Student: A loop phenylalanine, with other aromatic residues and several lysines and arginines nearby, marks this site on a DUF3793 family protein from Coprococcus.

The target sequence is: MVAYRQTYEIIRGIQEKAAEQCAPVIFGIKPSNLLIIDQCYAKALKSLVETTGLKVRCFEHRAKKQVWFLFREEALYSQLVDPDNRSFMQQFGYTENMTMDEILAYAAKRFREYKRGEAGFPHEMGILLGYPLGDVKGFIEHHGRDCLCSGYWKVYENEEKARETFRLYARVKQIAMDMVKQGMGFGMAEQYQFV

The starting minibinder, 90 residues long, is: SREEKILRELRKAIRKLERIAEENPDDDDVEQIRRLIRKIRRLGERGELDEAAWVGHEFAFEVDFLLNADPMLRAAKAVIEEFLRAFDRA

Folding the sequences together gives this model.
Amino acid sequence: MVAYRQTYEIIRGIQEKAAEQCAPVIFGIKPSNLLIIDQCYAKALKSLVETTGLKVRCFEHRAKKQVWFLFREEALYSQLVDPDNRSFMQQFGYTENMTMDEILAYAAKRFREYKRGEAGFPHEMGILLGYPLGDVKGFIEHHGRDCLCSGYWKVYENEEKARETFRLYARVKQIAMDMVKQGMGFGMAEQYQFV
Amino acid sequence: SREEKILRELRKAIRKLERIAEENPDDDDVEQIRRLIRKIRRLGERGELDEAAWVGHEFAFEVDFLLNADPMLRAAKAVIEEFLRAFDRA
């Protein structure tokens, strides 16, 4: 009895964290998201992977929290083969011959170095997270000032498209949170229609 | 005088950030706030106020990446955004 209740609560808890942080990748409209969970939910990560089909990579393992990179492999690959994205990422030490596993390992290393205070902010994470290159570059160039609008990222170009994307992300987050409230898993989320 | 006004707002932000960190000593992310304080205090002492604002924008951006689950980080972001607005208006 107690063991089943605790297991249910932990699975429900990671679903709530995933709905709050990762709805876009769960619904297949973003190549990736970061998931930050308390260590007590870590054992339920397998359940999340099994129900969503997402790929996962640990970026940081801390005393009480873990940071995971959740991604859709095909979508992330499409982001990374773009020549302008590749050229930009090379400025941060990525090389042309890296496999996706090597790219993610290097990104995780740069993330941990930043979190430990050993390096500056890894701006190229914005590319891995599916943000438009022009906006990632604009943030760097303008030192975070004078954006056209701000939401999930700071926007420097194509404001109308970015606002549409922000509305879509907010909508899928609400849908994901409603699914969790109703006791539903995310198994059909990628197939959900957004018309 | 502009520089003096910005420096006063930076010191105010630092005090608020220190309070947030003191109230949350066991949070795994509290070191992010402590590092922010050290960076912007050092930059303020050097008169590098544009760079302090840049560091503030980077911190706010990181919190947006990690947004949702940590009220401490949201509070720290709000403090930095107050400073950044004051920086822009000065």
């Amino acid at each position: 009895m107690v063991a089943y209740r605790q297991t249910y609560e932990i699975i429900r808890g990671i679903q709530e964290k995933a709905a709050e942080q990762c709805a876009p990748v769960i619904f297949g409209i973003k190549p990736s998201n970061l998931l930050i969970i308390d260590q007590c939910y870590a054992k339920a990560l397998k359940s999340l992977v099994e129900t969503t089909g997402l790929k996962v990579r640990c970026f940081e393992h801390r005393a009480k929290k873990q940071v995971w990179f959740l991604f859709r492999e095909e979508a992330l690959y499409s982001q990374l083969v773009d020549p302008d994205n590749r050229s930009f990422m090379q400025q941060f030490g990525y090389t042309e011959n890296m496999t996706m596993d090597e790219i993610l390992a290097y990104a995780a290393k740069r993330f941990r170095e930043y979190k430990r205070g050993e390096a500056g902010f890894p701006h190229e994470m914005g590319i891995l997270l599916g943000y438009p290159l022009g906006d990632v570059k604009g943030f760097i160039e303008h030192h975070g000032r004078d954006c056209l609008c701000s939401g999930y990222w700071k926007v420097y170009e194509n404001e109308e498209k970015a606002r549409e994307t922000f509305r879509l992300y907010a909508r899928v987050k609400q849908i994901a949170m409603d699914m969790v409230k109703q006791g539903m898993g995310f198994g059909m989320a990628e197939q959900y229609q957004f018309v | 005088s502009r520089e003096e006004k910005i420096l006063r707002e930076l010191r105010k932000a630092i005090r608020k950030l220190e309070r947030i960190a003191e109230e949350n000593p066991d949070d795994d992310d509290v070191e992010q706030i402590r590092r922010l304080i050290r960076k912007i205090r050092r930059l303020g002492e050097r008169g590098e106020l544009d760079e302090a604002a840049w560091v503030g924008h980077e911190f706010a951006f990181e919190v947006d990446f990690l947004l949702n689950a940590d009220p401490m980080l949201r509070a720290a972001k709000a403090v930095i955004e107050e400073f950044l607005r004051a920086f822009d208006r000065a």

How do they meet?

Tutor: That residue is the target's Phe121, and the binder's third helix lies against it. Nearby, binder aspartates pair with target Arg62, Lys65 and Lys115. All structures and outcomes here are computer predictions, with nothing measured in a lab.

Student: Would one anticipate the binder's His57→Tyr variant to bind less well than the starting design?

Tutor: No, comparable binding is anticipated. In the third helix, tyrosine stays against target Gly144 and Arg145 but gives up histidine's contact with Phe139 and its hydrogen bonds to Lys154 and the Gly144 backbone. Those bonds seem dispensable. The start remains the running best.

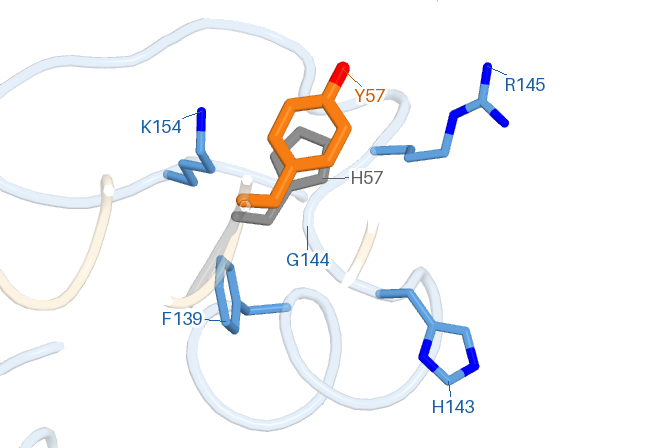
His57→Tyr, with the old side chain gray, the new one orange, and target residues including Gly144, Arg145 and Lys154 blue. The close-ups each come from a single predicted structure, whose polar contacts are dashed; the text goes by what most predictions agree on, which may be fewer bonds.

Student: Would you keep the Asp26→Asn candidate or drop it?

Tutor: Either way; predicted binding doesn't shift. This loop residue hydrogen-bonds to target Lys64 through its own backbone, which works with either side chain. Asp26 stays.

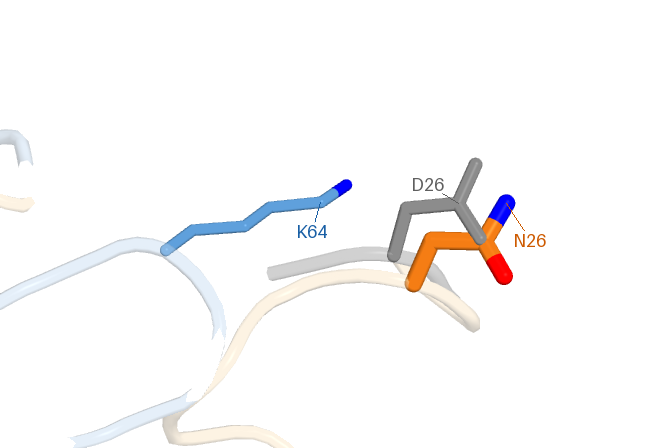
Asp26→Asn beside target Lys64.

Student: Does Trp54→Thr/Phe61→Met strengthen binding?

Tutor: Yes, it is predicted to. Both sit in the third helix. Tryptophan touched target His123, Phe139, Ile140 and His143, whereas the small threonine reaches only His143. Methionine keeps phenylalanine's contacts with target Phe121 and Phe139 and adds Lys154. Less bulk and more flexibility may help the helix settle, but neither mutation can be credited alone. This candidate becomes the running best.

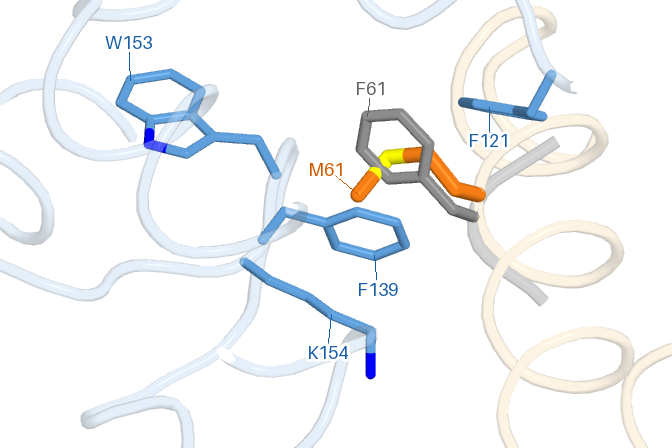
Phe61→Met among target Phe121, Phe139, Trp153 and Lys154.

Student: Is His57→Asn a neutral change as far as binding goes?

Tutor: Yes, neutral in the prediction. Asparagine still touches target Gly144 and trades histidine's other contacts for a hydrogen bond to the His143 backbone, perhaps an even exchange. His57 stays.

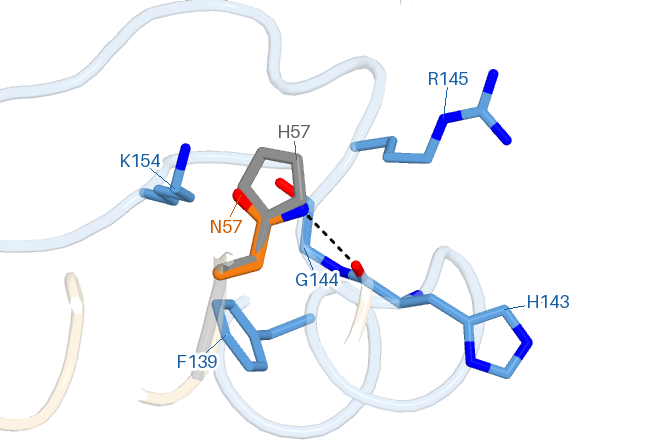
His57→Asn near target His143, Gly144 and Lys154.

Student: Glu58→His: good idea or bad idea for binding?

Tutor: Neither, really. Modelled binding holds steady. In the running best, this third-helix glutamate rests against target Phe121 and Phe139. Histidine does likewise and also reaches His123, so the negative charge appears unnecessary. The mutation isn't carried forward.

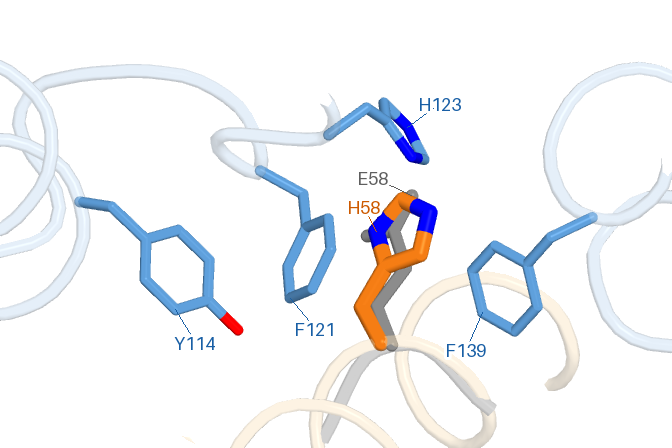
Glu58→His with target Phe121, His123 and Phe139.

Student: Would one expect Leu67→Asn to bind less well than the running best?

Tutor: No; one would expect better binding. In the loop after the third helix, leucine lay against target Gln21 and Tyr152. Asparagine keeps Gln21, leaves Tyr152 and hydrogen-bonds to the backbone of target Leu34, while binder Leu66 gains contact with target Val67. The amide probably satisfies a backbone group that leucine's hydrocarbon cannot. Asn67 joins the running best.

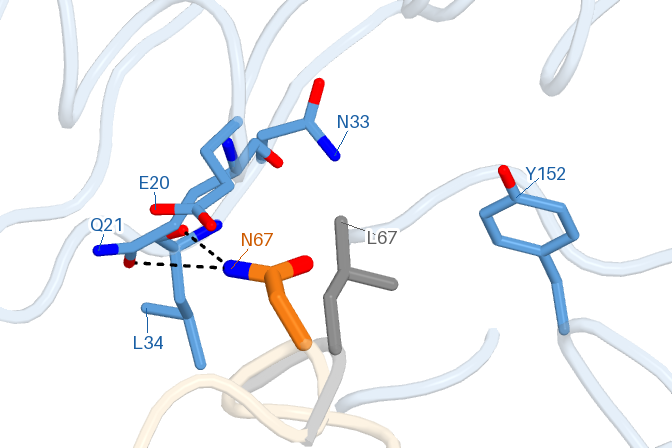
Leu67→Asn near target Gln21, Leu34 and Tyr152.

Student: Would you keep or drop Lys39→Leu/Asn67→Leu?

Tutor: Drop it; predicted binding suffers. Position 39, in the second helix, has no lasting contact with the target in either form. Leucine at 67 regains target Tyr152 but forfeits the bond to the Leu34 backbone. Given the previous candidate, that reversal is the likely cause, though an effect from position 39 can't be excluded.

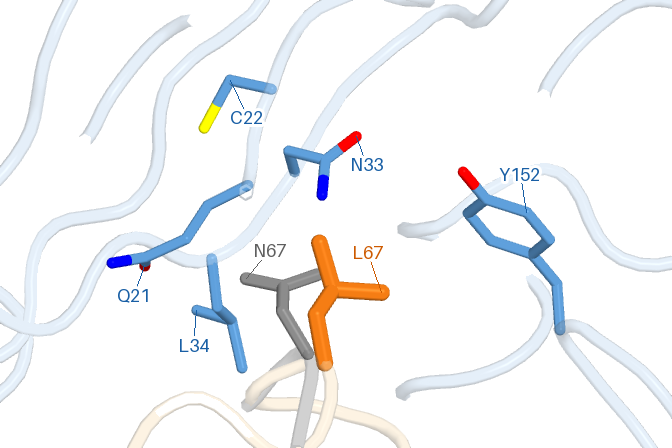
Asn67→Leu near target Gln21, Leu34 and Tyr152.

Student: Does Gln32→Asp make the binder hold the target more tightly?

Tutor: No, computed binding stays about the same. This second-helix glutamine leans on target Lys115, and aspartate forms salt bridges with both Lys115 and Arg62. The cost of drawing charges out of water may offset their attraction. Gln32 stays.

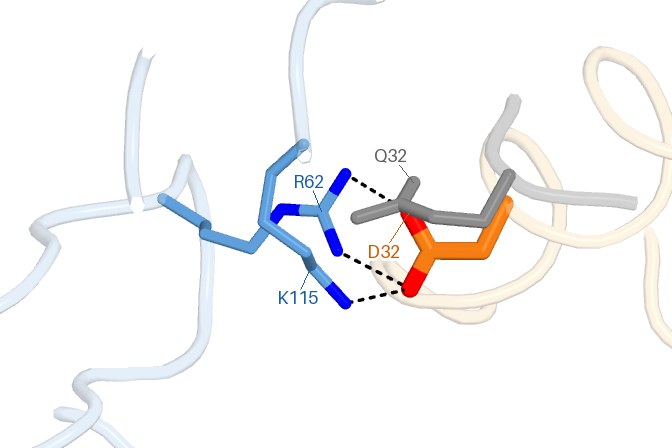
Gln32→Asp with target Arg62 and Lys115.

Student: Is Glu62→Phe neutral for binding?

Tutor: No, it's predicted to be beneficial. The third-helix glutamate had a hydrogen bond to target Tyr114 and a salt bridge to Lys115. Phenylalanine sacrifices those bonds but lies against both residues and reaches target Phe111, which binder Leu66 now touches too. Binder Asp29 picks up a salt bridge to Lys115. A patch of aromatic rings and a lysine's hydrocarbon stem plausibly suits a ring better than a charge. This is the new running best.

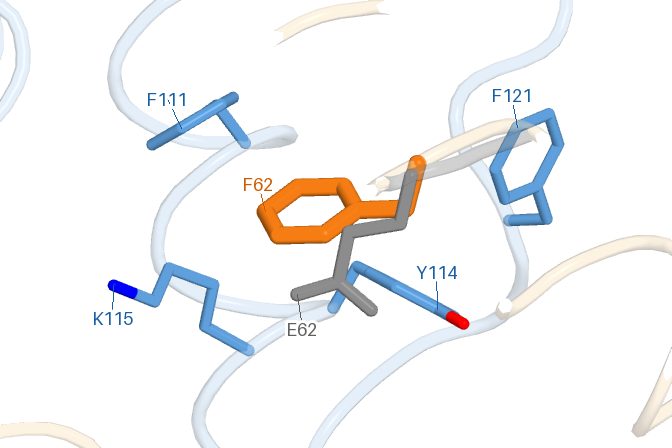
Glu62→Phe among target Phe111, Tyr114 and Lys115.

Student: His57→Asn on this new background: good idea or bad?

Tutor: Neither; expected affinity holds steady. Asparagine again touches target Gly144 and bonds to the His143 backbone, this time preserving the bond to Lys154 as well. Histidine's contacts with Phe139 and Arg145 go, at no evident net cost. His57 remains.

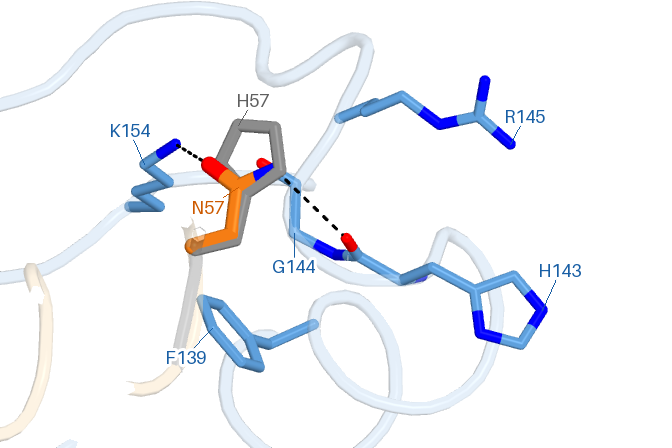
His57→Asn with target Phe139, His143, Gly144 and Lys154.

Student: Is the Arg35→Asp variant predicted to bind less well than the running best?

Tutor: No, similar binding is predicted. From the second helix, arginine hydrogen-bonds to the backbones of target Lys115 and Arg116, whereas the short aspartate only grazes Gly117. The contacts don't explain why that loss is tolerated. The running best keeps Arg35.

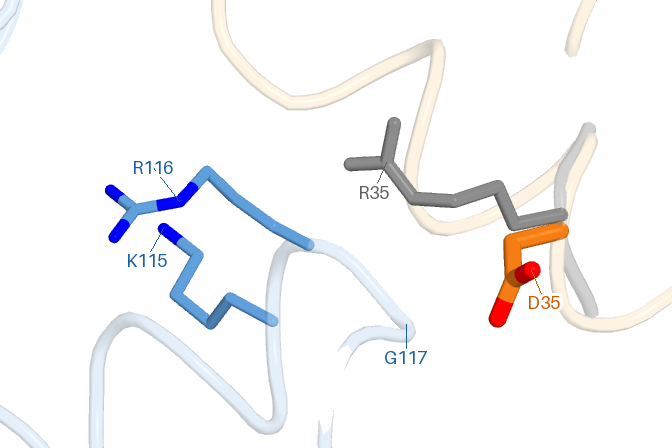
Arg35→Asp beside target Lys115, Arg116 and Gly117.

Student: Is Phe65→Trp a candidate to keep or to drop?

Tutor: Either would do; modelled binding doesn't move. This third-helix phenylalanine nestles among target Phe121, Met125, Gly126, Leu129 and Tyr131. Tryptophan exchanges Gly126 and Tyr131 for Pro122 and retains the rest, suggesting that this largely nonpolar surface accepts either large ring. Phe65 stays.

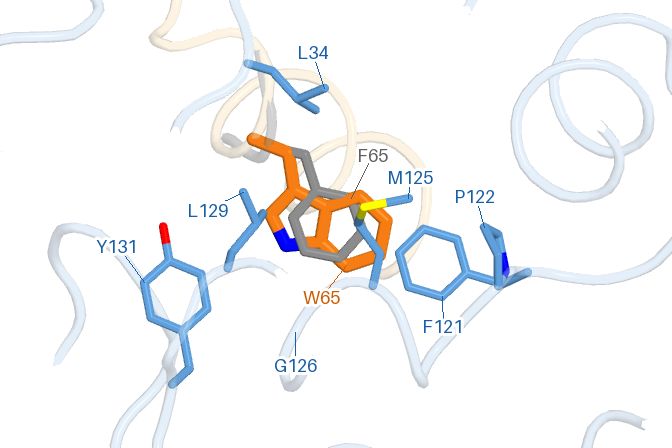
Phe65→Trp among target Phe121, Pro122, Met125, Leu129 and Tyr131.

Student: Does His57→Gln strengthen binding?

Tutor: No, predicted binding is much the same. Glutamine holds on to target Gly144 alone, without histidine's hydrogen bonds, which again suggests that the interface depends little on them. The running best is unchanged.

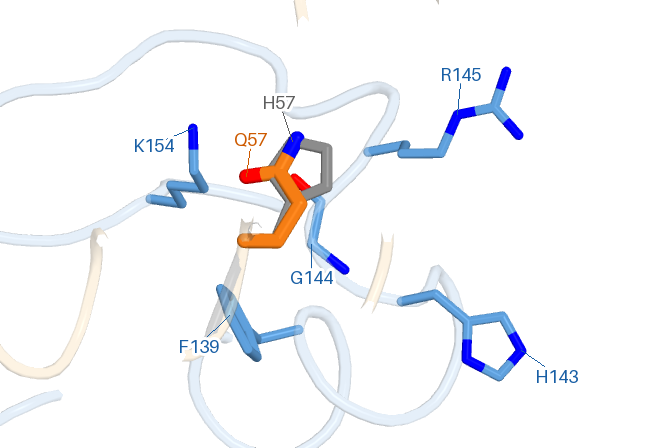
His57→Gln near target Gly144, Arg145 and Lys154.

Student: Is Phe62→Tyr a neutral mutation?

Tutor: Yes, it is computed to be neutral. Tyrosine meets target Phe111, Tyr114 and Lys115 just as phenylalanine does. The ring seems to be what counts, with the hydroxyl adding little. Phe62 stays.

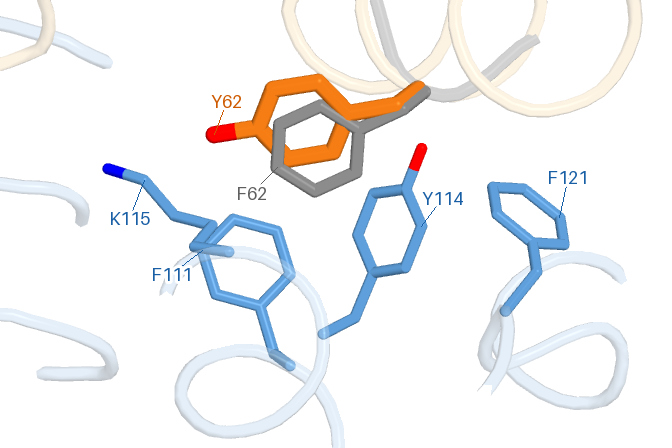
Phe62→Tyr among target Phe111, Tyr114 and Lys115.

Student: Phe65→Pro: good idea or bad idea for binding?

Tutor: Bad idea; predicted binding drops. Proline touches target Leu34 and Leu129 but loses Phe121, Met125, Gly126 and Tyr131, and binder Asn67 loses its bond to the Leu34 backbone. Proline probably leaves the nonpolar surface poorly covered and, lacking a backbone NH, may also distort the end of the helix. Phe65 is retained.

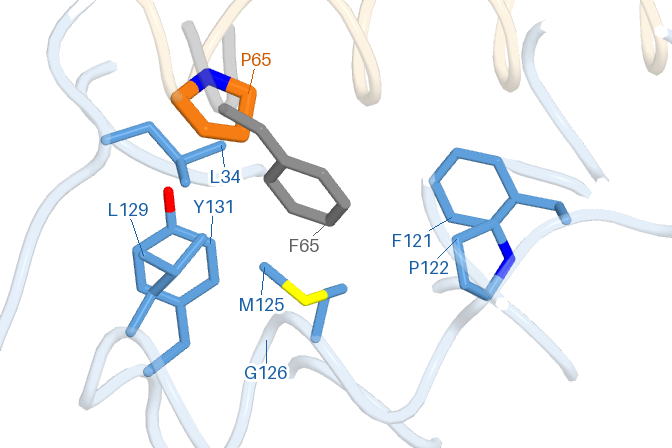
Phe65→Pro with target Leu34, Phe121, Met125 and Leu129.

Student: Would one expect Asp26→Gln/Met61→Val to bind less well than the running best?

Tutor: No, comparable binding is expected. Glutamine preserves the loop's backbone bond to target Lys64. Valine, nonpolar like methionine, meets the same target residues, Phe121, Phe139 and Lys154, although binder His57 loses its bond to Lys154. Neither mutation is carried forward.

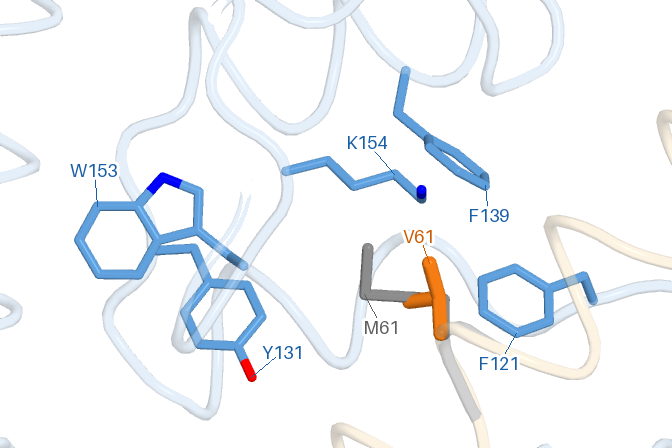
Met61→Val among target Phe121, Phe139 and Lys154.

Student: Which candidate is best overall?

Tutor: The one carrying Trp54→Thr/Phe61→Met/Glu62→Phe/Leu67→Asn. It ranks far above the start, and its interface is predicted with confidence.

Its sequence is: SREEKILRELRKAIRKLERIAEENPDDDDVEQIRRLIRKIRRLGERGELDEAATVGHEFAMFVDFLNNADPMLRAAKAVIEEFLRAFDRA

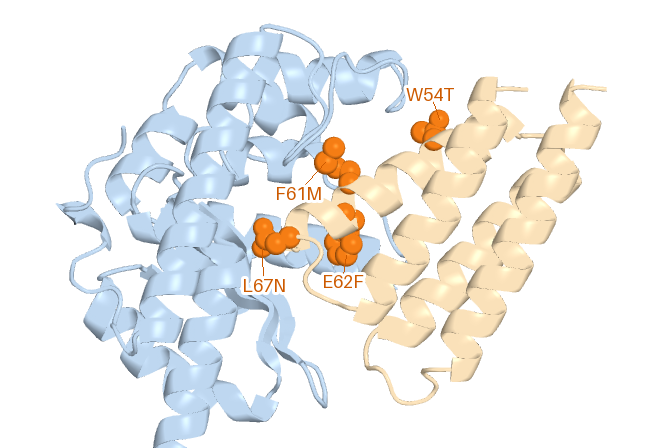
The whole complex, with the target pale blue, the binder pale orange and the side chains that differ from the start as orange spheres.

Student: So what does this target want from a binder?

Tutor: The predictions favor a third helix that presents a nonpolar face to the region around target Phe121. Binder position 62 does well with phenylalanine or tyrosine against target Phe111, Tyr114 and Lys115. Position 65 suits phenylalanine or tryptophan against target Phe121, Met125 and Leu129. Just beyond the helix, position 67 favors asparagine, which can bond to the target's Leu34 backbone. Threonine at 54 and methionine at 61 are favored as a pair over the bulkier aromatics, and valine also appears acceptable at 61.

The predictions are indifferent to the substitutions at binder positions 26, 32, 35, 57 and 58, even where hydrogen bonds or salt bridges come and go. Binder Asp27, Asp29, Asp70 and Asp88 pair with the target's lysines and arginines, but no candidate tests their worth. What the predictions advise avoiding is glutamate at 62, proline at 65 and leucine at 67.